User: The K-box domain of rice MADS-box transcription factor 2 offers helical surfaces where hydrophobic side chains lie among charged ones. How does a minibinder cover the former while accommodating the latter?

The target is HKSLSAEIDRIKKENDNMQIELRHLKGEDLNSLQPKELIMIEEALDNGIVNVNDKLMDHWERHVRTDKMLEDENKLLAFKLHQQDIA

The starting binder is SSEELTRALRASFPGIRRATRLLRHLRRLIRILEAGDESDEDREATERAAISDIEQLIQIFSDVLDVLNA

This is the structural model for those sequences.
Amino acid sequence: HKSLSAEIDRIKKENDNMQIELRHLKGEDLNSLQPKELIMIEEALDNGIVNVNDKLMDHWERHVRTDKMLEDENKLLAFKLHQQDIA
Amino acid sequence: SSEELTRALRASFPGIRRATRLLRHLRRLIRILEAGDESDEDREATERAAISDIEQLIQIFSDVLDVLNA
């Protein structure tokens, strides 16, 4: 029962959290980072890549499914028009 | 725009694969820095490379997030 609007809102919320983390990293002075700080940044980026990959896969799968449904609807409509026109 | 979205989504997966390789490379650089066995010159070069990896990763994430927000 999840609507497309609800799924979009969920994705935007998770994307906003990642954008906040990226802005934080961009605002830091990277030239003065110590190895311990680099480890924390690497772990945050590793977690981020997993989240982004999952979102891309989900978004891609839904996009492909939607295109398939629209294609099937167009084929059915075209078939119905041919039967009614019997020209 | 469905074709633009398809193209953008498809183009984002190579970026994720590159980000994965950059993370692996970054992990190696960090382990070298932790060991502390390098000369000052080599250590500075390793630090510069690690920062470059991070900057590239941030750019890849920003590009992919732009696609997801479109």

Expert: It lays two helices against the site, and each round compares one substitution with the parent, the best design so far. All structures and binding changes here are predicted, not measured.

User: Would T6A, in the first helix, be worth keeping?

Expert: Not especially; predicted binding barely changes, so the parent stays. Threonine touches target W60 and hydrogen-bonds to target H63. Alanine only rests against that histidine, suggesting the bond adds little.

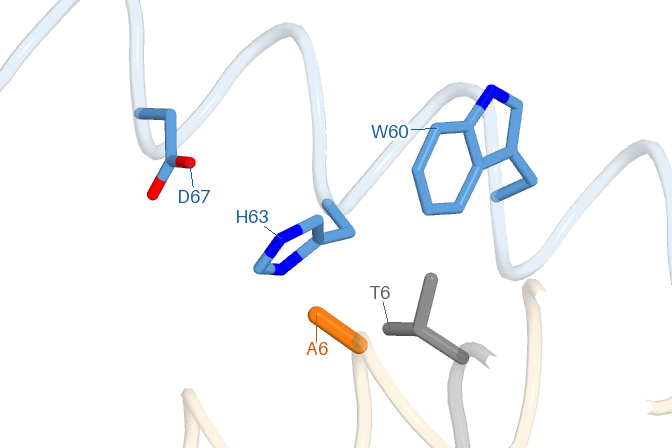
T6A near target W60, H63 and D67, with the old side chain gray, the new orange and target residues blue. Throughout, dashed lines are the polar contacts of just the one model drawn; a bond that most other predictions lack is treated as absent in the text.

User: What happens to binding with L68Y, in the second helix?

Expert: It is predicted to get much weaker. Leucine nestles among target N15, K55, L56 and H59. Tyrosine yields no reliable placement, perhaps because its ring is too bulky.

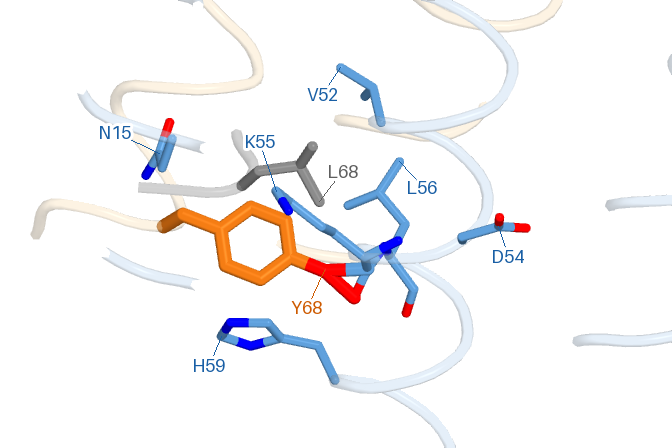
L68Y near target N15, K55, L56 and H59.

User: If the first helix carried A19V, would binding get stronger?

Expert: No, it is expected to weaken sharply. Alanine lies against target I49, possibly too closely to admit a branched side chain, though the valine complex is uncertain.

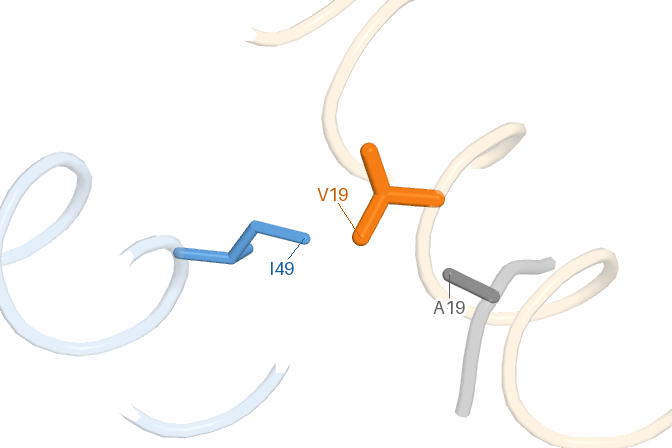
A19V beside target I49.

User: Would A19W be worth adopting?

Expert: No, computed binding declines steeply, with no dependable structure. Valine and tryptophan together suggest little room opposite target I49.

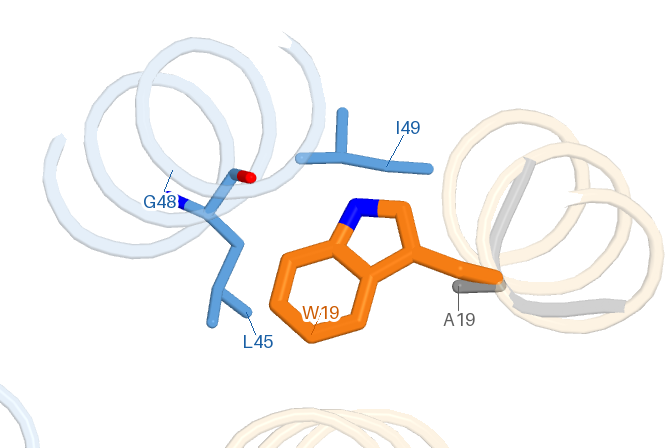
A19W laid onto the parent's pose, near target L45, G48 and I49.

User: What happens if we go with F61L, in the second helix?

Expert: Predicted binding improves greatly, making this the parent. Leucine keeps phenylalanine's contacts with target L22, G48, I49 and V52 but drops M18, while binder L23 gains target E42. A smaller, flexible hydrophobic side chain probably seats better than the rigid ring.

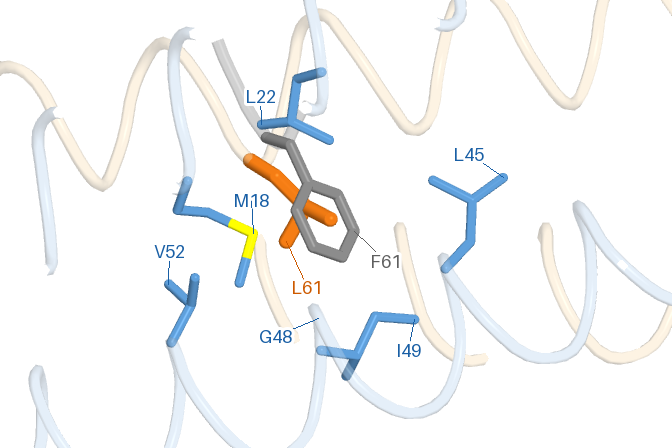
F61L among target M18, L22, G48, I49 and V52.

User: Would R10P, in the first helix, strengthen binding?

Expert: Yes, modelled binding gets stronger, and this becomes the parent. Both residues lean on target W60. Binder S2 and T6 gain backbone hydrogen bonds with target H63, while binder T6 and F13 leave the tryptophan. Proline's ring may suit that aromatic face or adjust the helix's beginning.

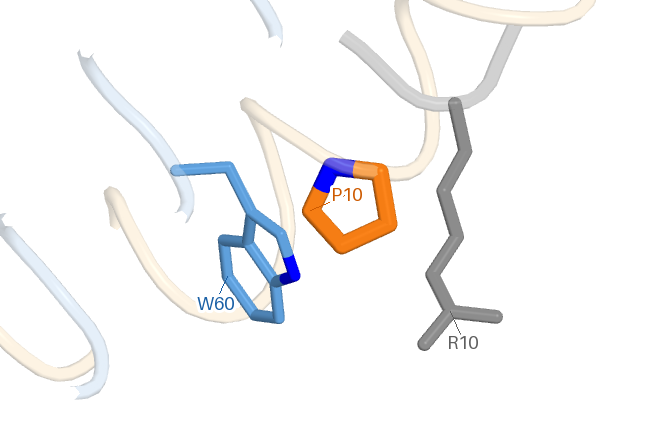
R10P beside target W60.

User: Is I51K, in the second helix, worth keeping?

Expert: No, predicted binding declines. Isoleucine meets target K26, whereas lysine meets target L30. A positive charge may be unwelcome between a lysine and a leucine.

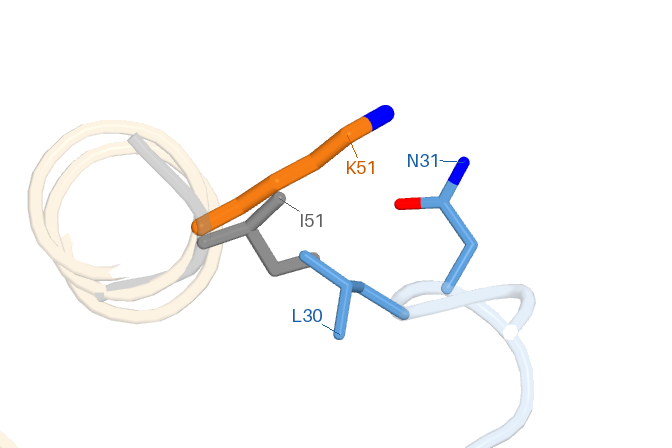
I51K near target L30 and N31, with the parent laid onto the new pose.

User: What does I30V, in the first helix, do to binding?

Expert: It gets far weaker in the prediction. Isoleucine spans target L38, I39 and E42, while valine reaches only I39. Being one carbon smaller apparently leaves this patch poorly covered.

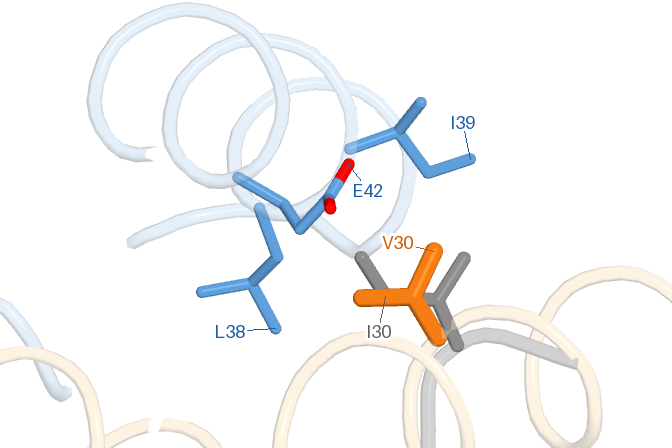
I30V near target L38, I39 and E42, with the parent laid onto the new pose.

User: Would binding get stronger with I30E?

Expert: No, it is predicted to weaken greatly. Glutamate retains packing only with target L38 and brings negative charge near target E42, probably adding repulsion to lost coverage.

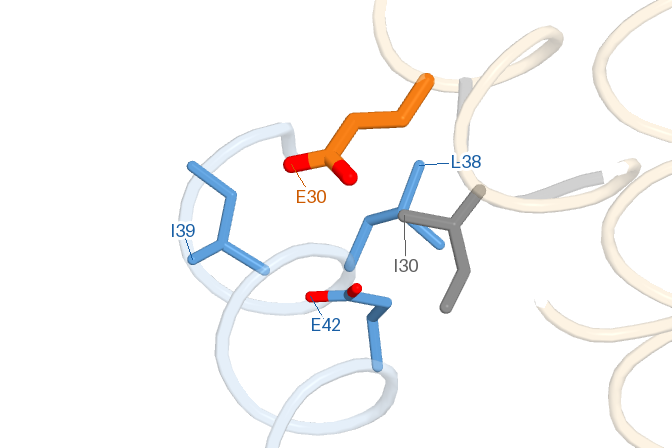
I30E near target L38, I39 and E42.

User: Would S62R, in the second helix, be worth adopting?

Expert: No, computed binding declines. Serine grazes target N15; arginine hydrogen-bonds to it and forms a salt bridge with target D16. However, binder S2 and T6 lose hydrogen bonds around target H63 and D67, so the local gain may come at a cost elsewhere.

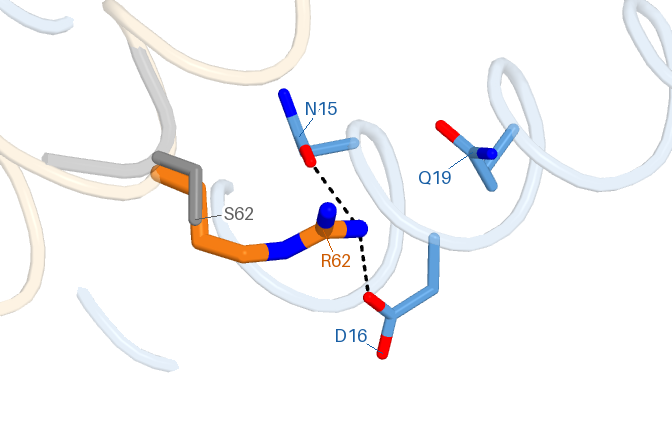
S62R near target N15, D16 and Q19.

User: What happens with R43W, early in the second helix?

Expert: Predicted binding gets much weaker. Arginine skims target L33 and P35, and tryptophan only L33. Binder L9 also loses target H63, but these contacts do not readily explain so large a drop.

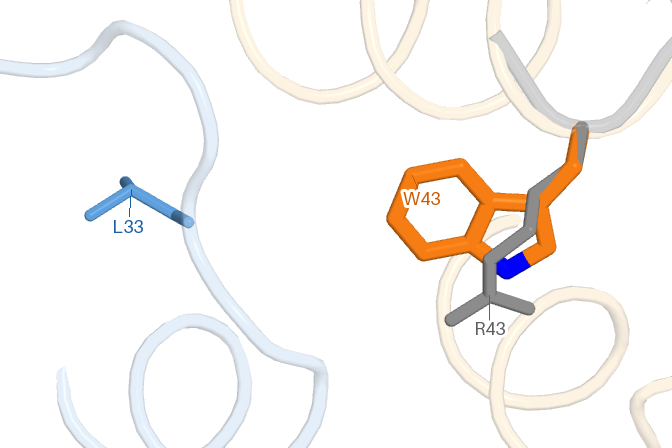
R43W beside target L33, with the parent laid onto the new pose.

User: If the binder carried E44A, one position along, would it bind more strongly?

Expert: No, it is expected to bind more weakly. Glutamate brushes target L30 and N31, while alanine makes no lasting contact. Such light contacts leave the cause unclear.

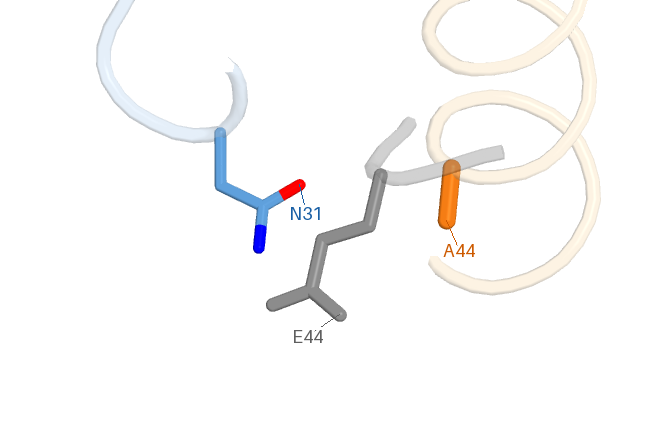
E44A near target N31.

User: Would T6D be worth keeping?

Expert: Not especially; predicted binding hardly moves, and the parent stays. Aspartate, like threonine, hydrogen-bonds to target H63, though it approaches the negatively charged target D67. Together with T6A, this suggests a tolerant position.

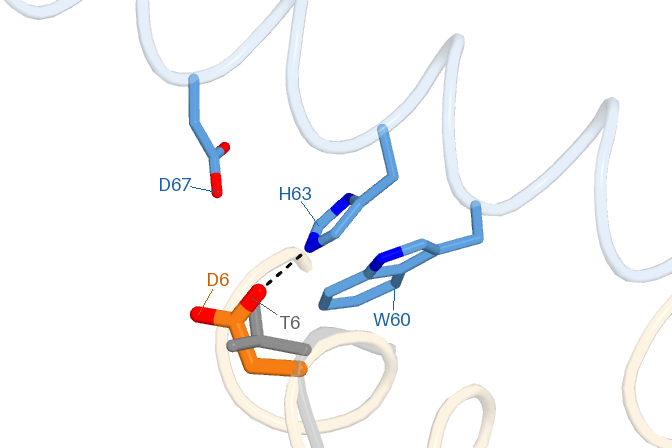
T6D near target W60, H63 and D67.

User: What happens if we go with I58V, in the second helix?

Expert: Modelled binding gets weaker. Isoleucine contacts target M18, Q19 and L22, with a backbone hydrogen bond to N15. Valine instead meets target L22, L25 and K26, suggesting that the smaller side chain changes how the helices sit together.

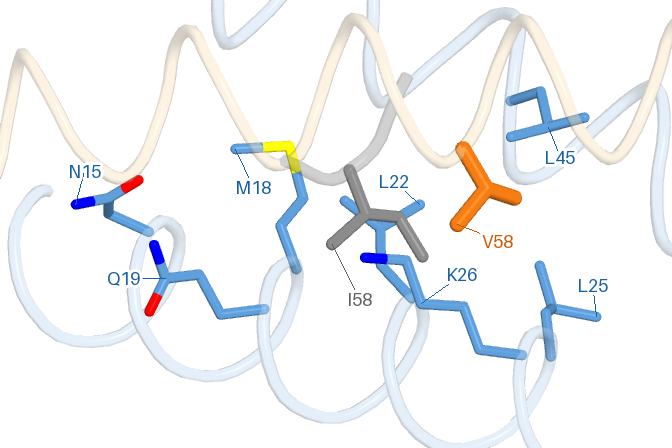
I58V among target N15, M18, Q19, L22, L25 and K26.

User: Would F13Q, in the first helix, make binding stronger?

Expert: No, predicted binding falls sharply. Phenylalanine covers target L56 and M57, whereas glutamine only grazes target N53. A polar amide is probably a poor cover for that greasy pair.

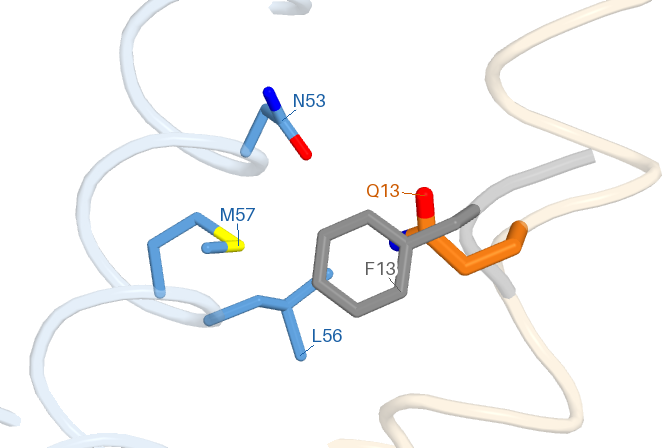
F13Q near target N53, L56 and M57.

User: Is I16V, a turn further along, worth adopting?

Expert: No, computed binding declines. Both side chains touch target N53, so the local contact does not explain it, although binder S2 and T6 lose hydrogen bonds farther away.

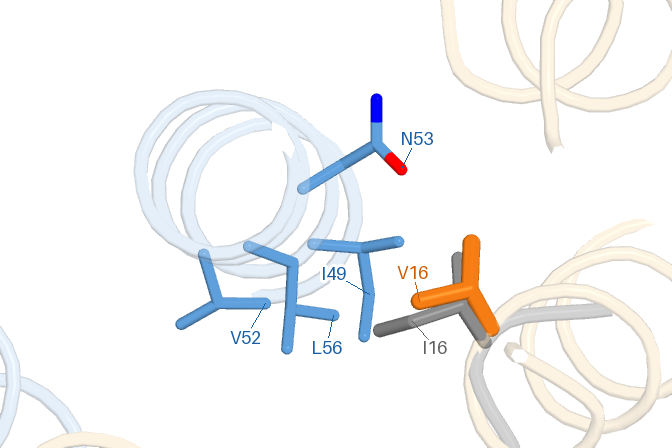
I16V near target I49, V52, N53 and L56.

User: What happens to binding with E47A, in the second helix?

Expert: It is predicted to improve, and this becomes the parent. Glutamate lies against target L30 and L33. Alanine keeps the first, while binder R43 gains packing and a backbone hydrogen bond with target N31. Removing a charge beside two leucines may help.

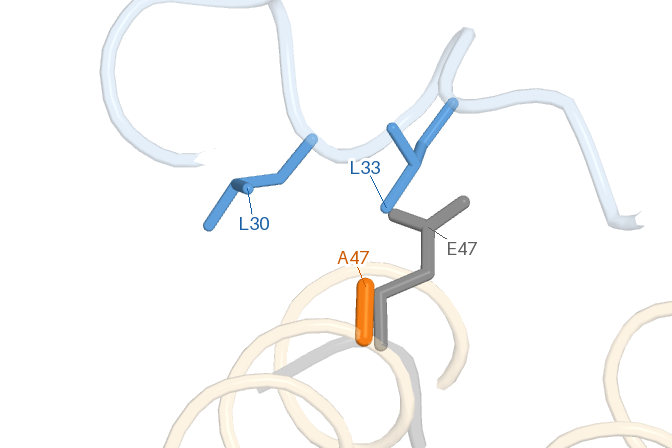
E47A beside target L30 and L33.

User: If this parent carried E44A, would binding get stronger?

Expert: No, predicted binding stays about the same, and the parent is retained. Glutamate now rests on target L30, whereas alanine makes a backbone hydrogen bond with target N31. The same substitution costs binding in the predictions before E47A, so its effect appears to depend on that neighbour.

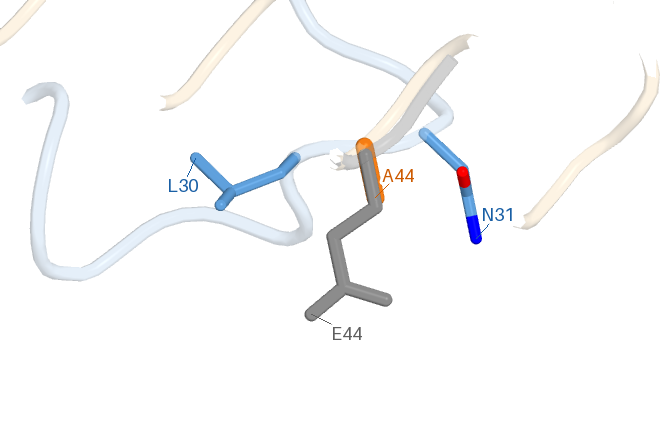
E44A near target L30 and N31.

User: Which design ranks best overall?

Expert: The one carrying R10P/E47A/F61L, predicted to bind far better than the start, with a confidently modelled interface: SSEELTRALPASFPGIRRATRLLRHLRRLIRILEAGDESDEDREATARAAISDIEQLIQILSDVLDVLNA

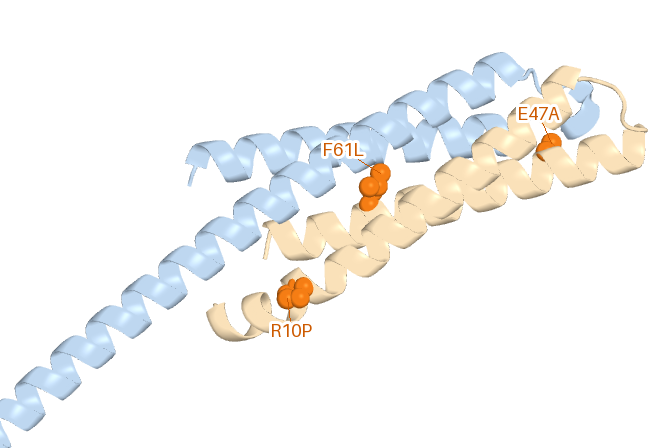
The whole final complex, target pale blue and binder pale orange, with R10P/E47A/F61L as orange spheres.

User: What does this target want from a binder?

Expert: The predictions favor a long hydrophobic face with closely matched side-chain sizes. On the binder's first helix, that means proline at 10 against target W60, phenylalanine at 13 over target L56 and M57, and a small alanine at 19 opposite target I49. Isoleucine is preferred to valine at both 16 and 30. Binder R27 pairs with target E42 and D46, though no round tests it.

On the second helix, they favor leucine at 61 against target G48, I49 and V52, the largest predicted gain, and leucine at 68 beside target L56 and H59. Binder positions 51 and 58 suit isoleucine, and 47 suits alanine beside target L30. Position 6 appears tolerant, and 44 accepts alanine once 47 is alanine.

The predictions disfavor extra bulk at binder position 19, the aromatic rings tried at 43, 61 and 68, and polar or charged replacements at 13, 30 and 51. They also caution against judging a substitution by one attractive contact: arginine at 62 adds a salt bridge yet lowers predicted binding.